Swaps in an antibody Fv against ribosomal protein eL20

An aspartate on a β-strand of the target lay between the two chains of the starting antibody, touched by both. The target was large ribosomal subunit protein eL20 from Methanomethylophilaceae. All structures were computed, and every reported effect on binding came from a calculation rather than an experiment.

Target: MKAFRITGTYANPRKRQDFSIEMSGIDEVAVREKALSTLGSKHKLKRREIEIESIVEVPRDQVQSHVVQYEIGE

Starting Fv: VH: QVQLQESGPGLVEPSGTLSLTCAVSGGSISDLNSWTWVRQTPGTGLEWIGEINYDGKINYNPSLKSRVTISVDKSKNQFSLKLSSVIAADTAAYYCARSGEFSTRPDYWGQGTLVTVSS VL: DIQMTQSPSSLSASVGDRVSITCRASQNVRLLRNWYQQKPGKAPKLLINAATNRQSGVPSRVSGSGSGTDFTLTISSLQSEDFATYYCQQGYLVPRTFGQGTKVEIK

The predicted pose of the binder on its target:
Amino acid sequence: MKAFRITGTYANPRKRQDFSIEMSGIDEVAVREKALSTLGSKHKLKRREIEIESIVEVPRDQVQSHVVQYEIGE
Amino acid sequence: QVQLQESGPGLVEPSGTLSLTCAVSGGSISDLNSWTWVRQTPGTGLEWIGEINYDGKINYNPSLKSRVTISVDKSKNQFSLKLSSVIAADTAAYYCARSGEFSTRPDYWGQGTLVTVSS
Amino acid sequence: DIQMTQSPSSLSASVGDRVSITCRASQNVRLLRNWYQQKPGKAPKLLINAATNRQSGVPSRVSGSGSGTDFTLTISSLQSEDFATYYCQQGYLVPRTFGQGTKVEIK
């Protein structure tokens, strides 16, 4: 399991908003789908309303997410 | 709409502990928002202190990490800042702020409170 | 740490002037680049998020442009309410960092 930081924007009802989230996964393809699913379910957004700008693998000591830190190990 | 209000002592003695609370109203502390402390002086400008991020991890500015504690009390809808071993350079206006869901940039700010470190 | 360097540190301009403030980040901050306005005695107010997206209530004369390392805030026709200090900010890496500020004074 690797840690990735996913950045982009999504449509808020009145204005477009940025996001920066982290996901654990085997590769970029897997974490892209996790990110789209999480953002879509939490904001009731269609995939086309979510624009991913970057997906970057992050070292474990640079992980900002509690859940991801747990999933990749201590 | 969401409103944030800082509270705490405005005067702290050197080597003491600065302690502030941010009360959140017009909304609830959420697992998806981030909750942030920022301070400001005329000499140093805006300095990010730390945050409780969207999944509950607390990230600190490395420059303050040895002295700073941020905590959340969900039952009171509040989050707090403690800064230990204060010196004159810690005199600043302290702001609490909220970032949007899954975001790291503050979009709602408290009015700020001045904390002076003085004997 | 990502260093955020603003230019200029201050400027004086007349109502109606076009002004630009630049920000250089020491690393690519992706879309996590923002602009804030602060008036004396007030908290910072978010103007621009994700490089170019104006917040509600921000007039169209205020715009953002540029890249993840070099980005600009432009006020196309300065108004008296634009007297303030402006800060760029990045939210990509910890610590989140602000530029040192640009004070805009109206002649």
């Amino acid at each position: 399991m690797k840690a990735f930081r996913i950045t982009g924007t999504y449509a808020n009802p009145r204005k477009r908003q940025d996001f920066s989230i982290e996901m654990s996964g085997i590769d970029e393809v897997a974490v892209r789908e996790k990110a789209l699913s999480t953002l879509g379910s939490k904001h009731k957004l269609k995939r086309r309303e979510i624009e991913i700008e970057s997906i970057v693998e992050v070292p474990r000591d640079q992980v900002q997410s509690h859940v991801v830190q747990y999933e990749i190990g201590e | 709409q969401v409103q944030l209000q800082e509270s705490g002592p405005g005067l702290v003695e050197p080597s003491g502990t600065l302690s502030l609370t941010c009360a959140v109203s017009g909304g609830s502390i959420s697992d998806l928002n981030s909750w942030t402390w920022v301070r400001q002086t005329p000499g140093t400008g805006l300095e990010w202190i730390g945050e409780i991020n969207y999944d509950g991890k607390i990230n600190y500015n490395p420059s303050l990490k040895s002295r700073v504690t941020i905590s959340v009390d969900k039952s009171k809808n509040q989050f707090s800042l403690k800064l230990s071993s204060v010196i004159a350079a810690d005199t600043a206006a302290y702001y609490c702020a909220r970032s949007g869901e899954f975001s790291t940039r503050p979009d709602y700010w408290g009015q700020g409170t001045l904390v002076t470190v003085s004997s | 740490d990502i260093q955020m360097t603003q230019s200029p540190s201050s400027l004086s301009a007349s109502v109606g002037d076009r002004v630009s403030i630049t920000c250089r980040a020491s690393q690519n901050v992706r879309l996590l680049r923002n602009w804030y306005q602060q008036k004396p005695g007030k908290a910072p107010k978010l103007l621009i998020n994700a490089a170019t997206n104006r917040q509600s209530g921000v007039p169209s004369r205020v715009s953002g442009s540029g890249s993840g390392t070099d980005f600009t805030l432009t006020i196309s026709s300065l108004q008296s309410e634009d007297f303030a200090t402006y800060y760029c900010q990045q939210g990509y890496l910890v610590p989140r960092t602000f530029g040192q500020g640009t004070k805009v004074e109206i002649k």

Numbering runs sequentially along each chain. That aspartate, target Asp18, belonged to a site spanning several strands, a helical patch at Leu39 and His43, and a loop around Gln64. Each mutant was built on and compared with the template, the best design up to that point.

(1) Light-chain Y92W replaced a CDR-L3 tyrosine that lay against target Arg5 and Thr7. Predicted binding was better than that of the starting design, and the mutant became the template. The tryptophan kept both contacts, reached target Val56 and added a backbone hydrogen bond to Arg5. Its larger ring probably covered more of the strand surface.

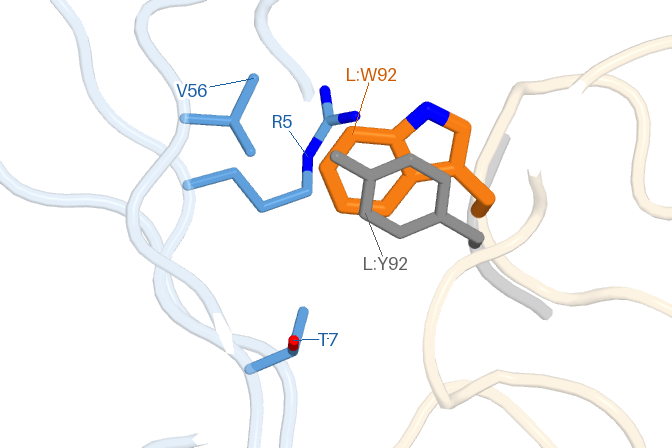
Light-chain Y92W beside target Arg5, Thr7 and Val56, with the old side chain gray, the new one orange and target residues blue. In every panel, a dashed line is a polar contact in that particular model; the text goes by what most predictions agree on, which may be fewer bonds.

(2) Heavy-chain L32G was combined with light-chain W92Y and L93G. Leu32 had touched target Lys42, Trp92 had covered Arg5, Thr7 and Val56, and Leu93 had grazed the Gln64 loop. In silico, affinity declined relative to the template. The Leu32 and Val56 contacts disappeared, suggesting a cost from lost packing, although the swaps could not be separated.

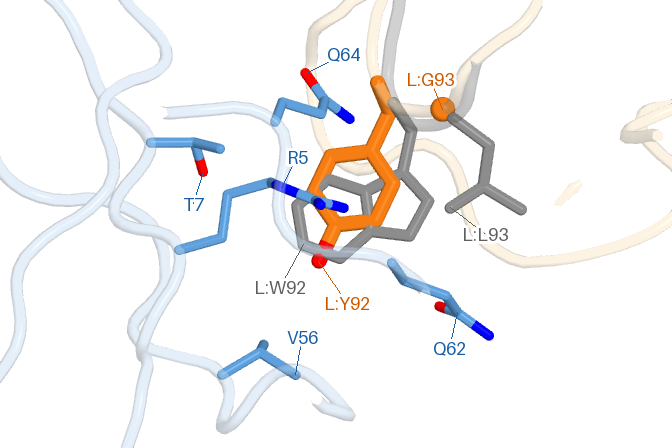
Light-chain W92Y and L93G with target Arg5, Thr7, Val56, Gln62 and Gln64.

(3) Heavy-chain R105H replaced a CDR-H3 arginine that formed a salt bridge with target Asp18 and a hydrogen bond with Gln17. The swap was predicted to leave the binder about equally potent, and the template stayed. Histidine hydrogen-bonded to Asp18, so the salt bridge appeared dispensable.

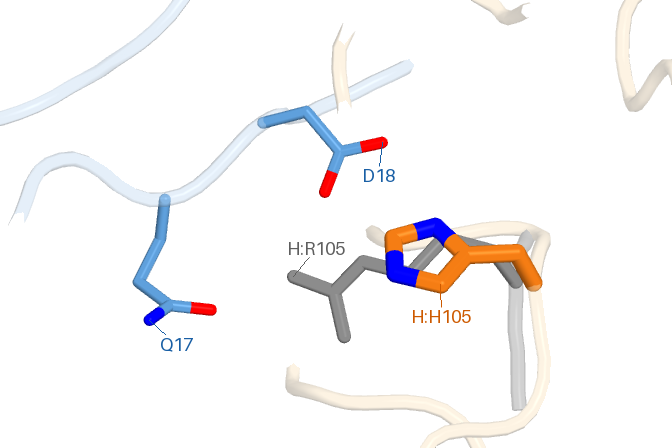
Heavy-chain R105H near target Gln17 and Asp18.

(4) Heavy-chain R105S put serine in place of the same arginine beside target Gln17 and Asp18. According to the prediction, this made the binder better at holding the target, and the swap was carried forward. Serine hydrogen-bonded to Asp18, while heavy-chain Ser103 and light-chain Asn49 settled against that residue. Since histidine had also supplied a hydrogen bond, serine's advantage probably lay in leaving room for its neighbors.

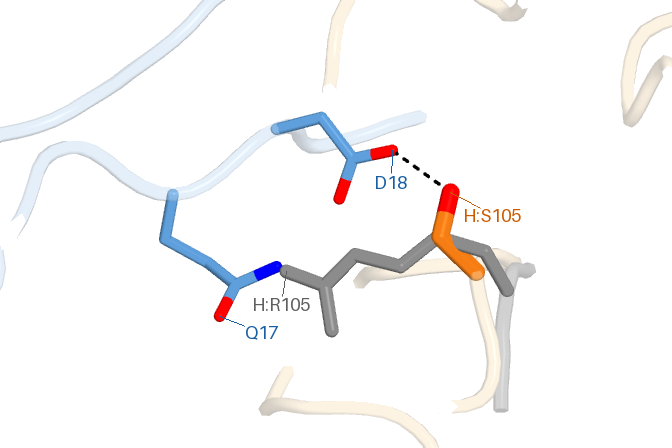
Heavy-chain R105S near target Gln17 and Asp18.

(5) Light-chain L93N exchanged a CDR-L3 leucine resting on target Gln62. The computed outcome for target engagement was essentially no change, and the swap was not kept. Asparagine hydrogen-bonded to target Arg5 instead, apparently an even trade.

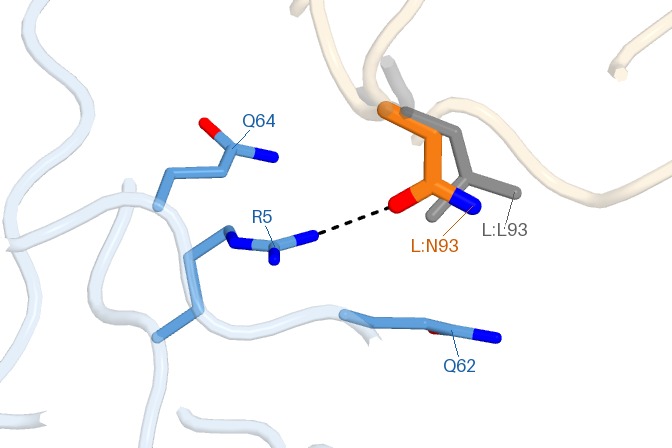
Light-chain L93N with target Arg5, Gln62 and Gln64.

(6) Heavy-chain N59Y replaced a CDR-H2 asparagine hydrogen-bonded to the backbone of target Gln64. Next to the template, the mutant was predicted to bind worse. Tyrosine lay against Gln64 without that bond, and heavy-chain Asn53 and Asp55 lost bonds to Gln64 and Ser65. The ring probably disturbed a polar network that suited a small amide.

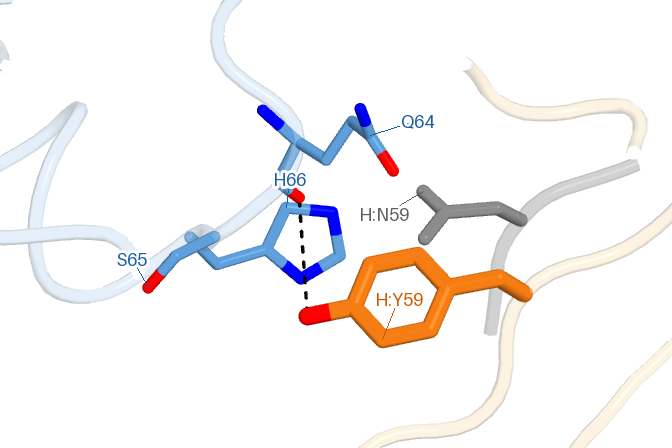
Heavy-chain N59Y beside target Gln64, Ser65 and His66.

(7) Light-chain L31S shortened a CDR-L1 leucine that touched target Gly8 and Glu53. Modelled binding was on par with that of the template, which was retained. Serine hydrogen-bonded to Glu53, possibly offsetting the lost packing.

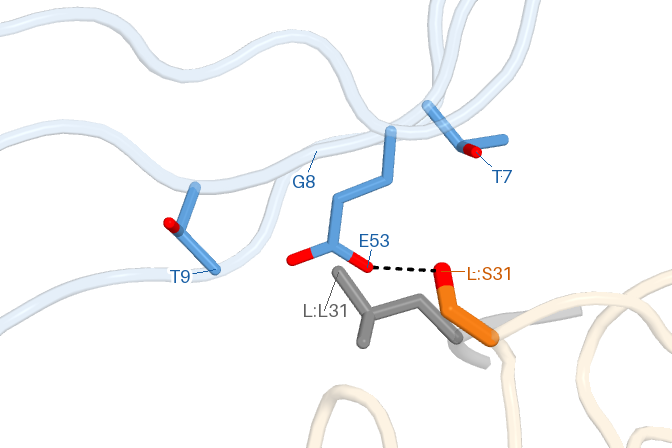
Light-chain L31S with target Thr7, Gly8, Thr9 and Glu53.

(8) Light-chain N49D altered a framework asparagine that hydrogen-bonded to both the backbone and the side chain of target Asp18. In silico, affinity was level with that of the template, and the swap was dropped. Aspartate lost both bonds and brought its negative charge close to Asp18; the contacts did not explain why this was tolerated.

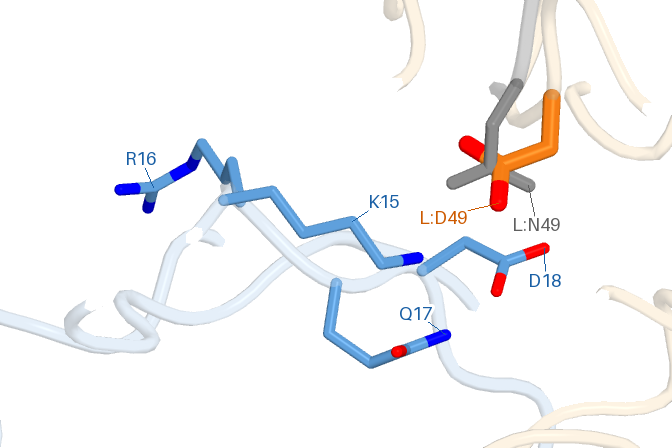
Light-chain N49D near target Lys15, Arg16, Gln17 and Asp18.

(9) Heavy-chain D55Y and F102I were made together with light-chain T52S. Asp55 had hydrogen-bonded to target Ser65, His66 and Val67, and Phe102 had sat among Phe19, Ile21, Leu39, Lys42 and His43. Thr52 had made no lasting contact. The set was predicted to render the binder more potent and became the template.

Tyr55 lay against target Gln64 and Ser65 and hydrogen-bonded to the Glu22 backbone, while heavy-chain Asn53 and Asn59 bonded to the Gln64 side chain. Ile102 gave up Leu39 and Lys42, gained Tyr10 and kept the backbone pairing with Ser20. Ser52 stayed clear of the target. This mutant alone could not apportion the gain.

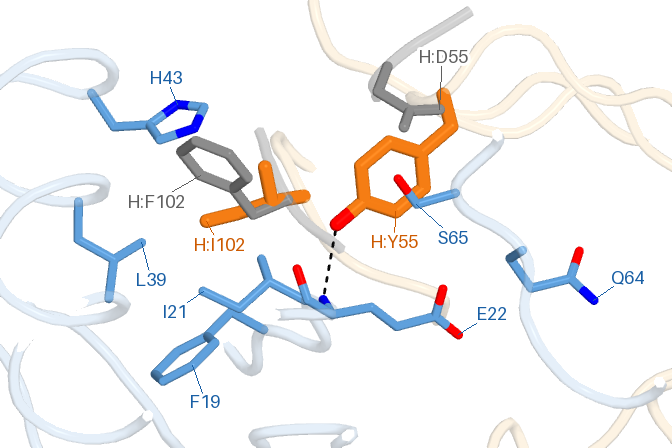
Heavy-chain F102I and D55Y with target Phe19, Ile21, Glu22, Leu39, His43, Gln64 and Ser65.

(10) Heavy-chain G100Y added a ring to a CDR-H3 glycine that only grazed target Gln17. According to the prediction, the binder became worse at holding the target. Tyrosine found little to touch, and backbone hydrogen bonds were lost from heavy-chain Glu101 to target Tyr10 and from light-chain Asn49 to Asp18. The loop may have needed glycine's small size or flexibility.

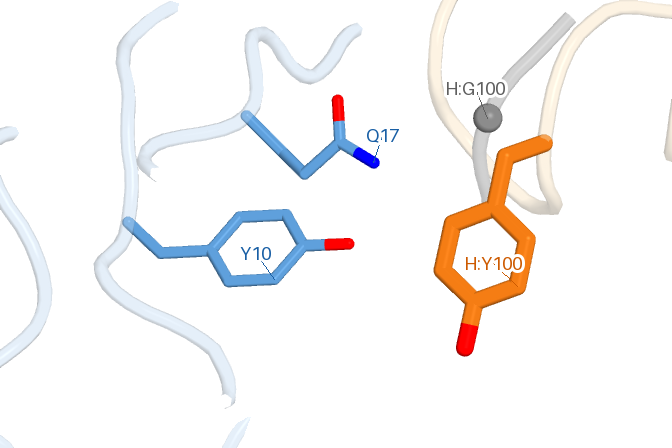
Heavy-chain G100Y near target Tyr10 and Gln17.

(11) Heavy-chain N53D and Y55N were combined with light-chain N49F. The old residues had hydrogen-bonded to target Gln64, Glu22 and Asp18, respectively. The computed outcome for engagement was a large loss. Asp53 and Asn55 made almost no contact, and Phe49 lay along target Arg16 to Asp18 without hydrogen bonds. Weakening two polar anchors at once was the likely cause, though no single swap could be blamed.

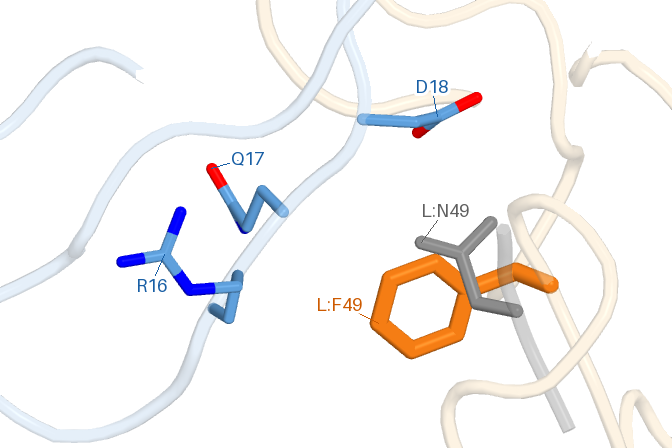
Light-chain N49F beside target Arg16, Gln17 and Asp18.

(12) Heavy-chain Y55D restored the starting aspartate in place of the tyrosine spanning target Glu22, Gln64 and Ser65. Next to the template, this mutant was predicted to bind worse. Aspartate regained its bonds to Ser65, His66 and Val67, but heavy-chain Asn53 and Asn59 lost the Gln64 side chain, and Lys57 lost the Val63 backbone. This single reversion showed that Tyr55 contributed in this template, probably by supporting its neighbors' grip on the loop.

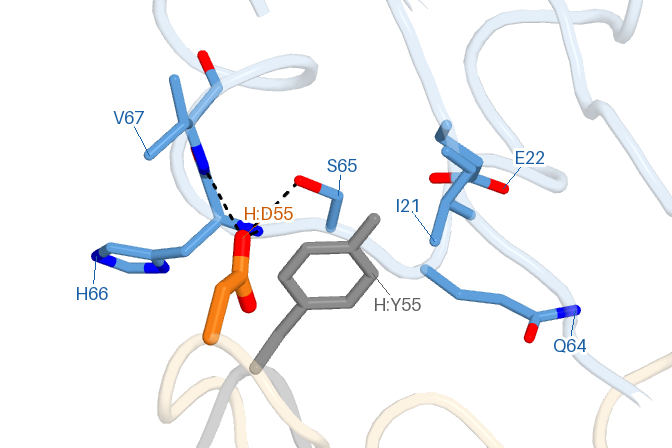
Heavy-chain Y55D with target Ile21, Glu22, Gln64, Ser65, His66 and Val67.

(13) Heavy-chain E101A and I102F were joined by light-chain L32F. Glu101 had bonded to target Tyr10 through its backbone, Ile102 had touched Tyr10, Phe19, Ile21 and His43, and Leu32 had touched Thr7 and Asp18. Predicted binding was worse than that of the template. Ala101 kept the backbone bond, Phe102 traded Tyr10 and His43 for Leu39 and Lys42, and Phe32 extended to Phe19 and Ser20. Light-chain Trp92 lost target Thr7, hinting at crowding, but the swaps' separate effects remained unknown.

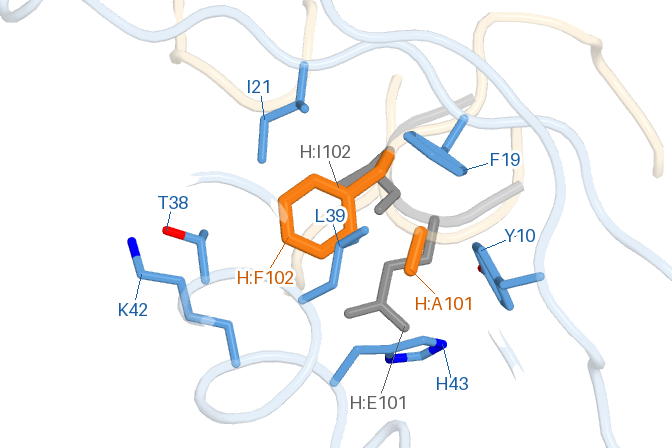
Heavy-chain I102F and E101A with target Tyr10, Phe19, Ile21, Leu39, Lys42 and His43.

(14) Light-chain R30K exchanged a CDR-L1 arginine lying against target Val56. In silico, affinity was about that of the template, which stayed in place. Lysine made the same contact, suggesting that either long side chain sufficed.

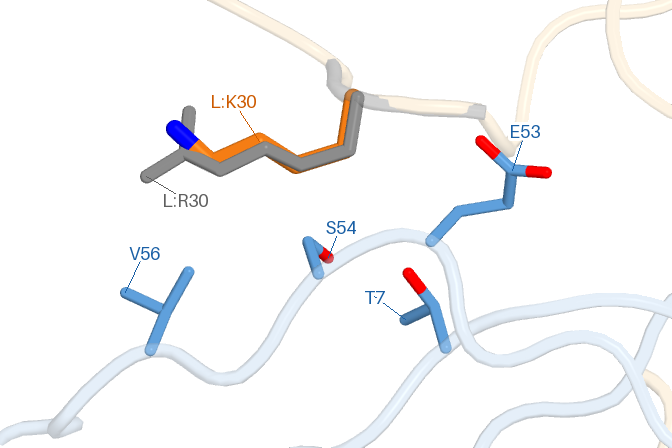
Light-chain R30K near target Thr7, Glu53, Ser54 and Val56.

(15) Light-chain N49D was repeated on the current template, where the asparagine still bonded to target Asp18. This time the swap was predicted to render the binder far less potent. Aspartate again lost the bonds and sat beside a like charge, and heavy-chain Ser103 no longer lay against Asp18. Repulsion was plausible, but the contacts did not explain why the earlier template had tolerated it.

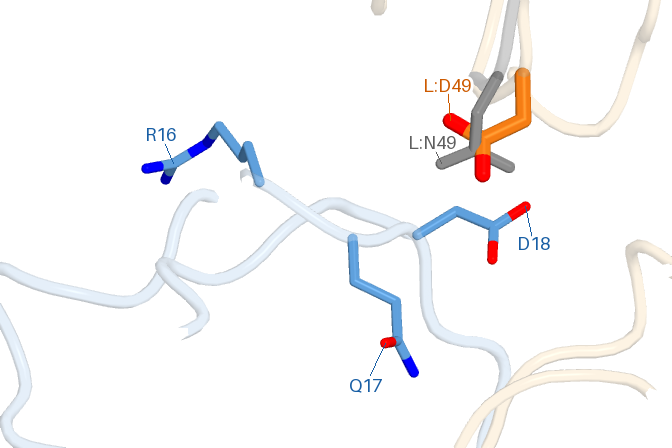
Light-chain N49D beside target Arg16, Gln17 and Asp18.

(16) Heavy-chain Y55R was combined with light-chain N53Q and S56L. Tyr55 had spanned target Glu22, Gln64 and Ser65, whereas the two CDR-L2 residues had only skimmed Thr9, Lys15 and Arg16. According to the prediction, the binder became much worse at holding the target. Arg55 ended up near the like charge of target Lys42, and heavy-chain Asn53, Lys57 and Asn59 lost bonds to Val63 and Gln64. Light-chain Gln53 rested on Arg16, and Leu56 remained marginal. Losing the tyrosine was a likely cause, although it was not isolated here.

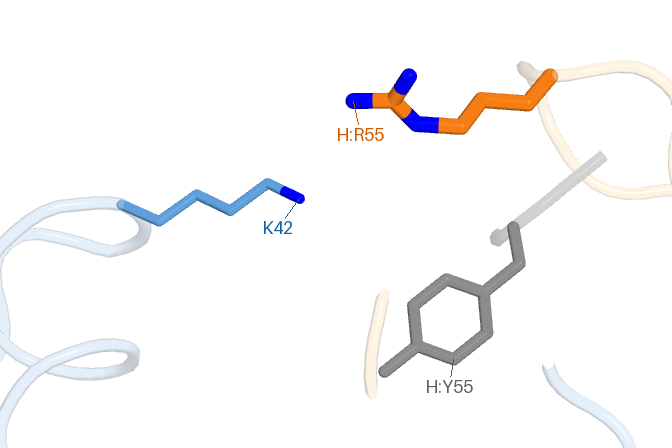
Heavy-chain Y55R near target Lys42, with the old binder laid onto the new pose.

(17) Heavy-chain S103R enlarged a CDR-H3 serine that lay against target Asp18 and hydrogen-bonded to it. The computed outcome for engagement was a large loss. The complex could not be modelled reliably, so new contacts were unknown. Despite its complementary charge, arginine may have been too large for this position.

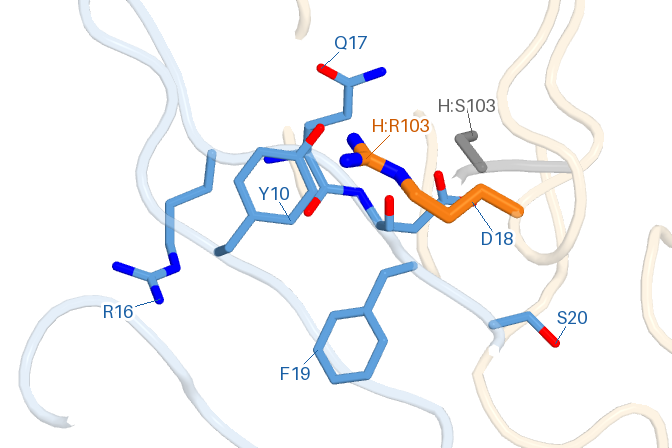
Heavy-chain S103R laid onto the earlier design's pose, with target Tyr10 and Arg16 to Ser20.

The best design overall was mutant 9, carrying heavy-chain D55Y, F102I and R105S and light-chain T52S and Y92W. Its interface was modelled with confidence, and its predicted binding was far better than that of the starting Fv.

Final Fv: VH: QVQLQESGPGLVEPSGTLSLTCAVSGGSISDLNSWTWVRQTPGTGLEWIGEINYYGKINYNPSLKSRVTISVDKSKNQFSLKLSSVIAADTAAYYCARSGEISTSPDYWGQGTLVTVSS VL: DIQMTQSPSSLSASVGDRVSITCRASQNVRLLRNWYQQKPGKAPKLLINAASNRQSGVPSRVSGSGSGTDFTLTISSLQSEDFATYYCQQGWLVPRTFGQGTKVEIK

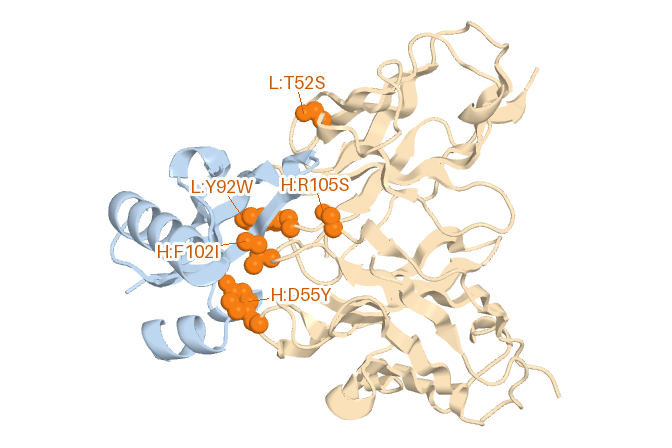
The final complex, with the target pale blue, the binder pale orange and side chains that differ from the start as orange spheres.

At target Asp18, the predictions favored small, neutral hydrogen-bond donors: heavy-chain Ser103 and Ser105 and light-chain Asn49. At the Gln64 loop, they favored heavy-chain Tyr55 supported by the amides of Asn53 and Asn59. Light-chain position 92 did best with a broad tryptophan ring over target Arg5, Thr7 and Val56. Heavy-chain position 102 placed a hydrophobic side chain against target Phe19 and Ile21 while pairing with the Ser20 backbone, though isoleucine was never compared with phenylalanine alone. Light-chain positions 30, 31 and 93 each tolerated the single swap tried. The changes to avoid were bulky residues at heavy-chain positions 59, 100 and 103, loss of Tyr55 and, depending on the template, a negative charge at light-chain position 49.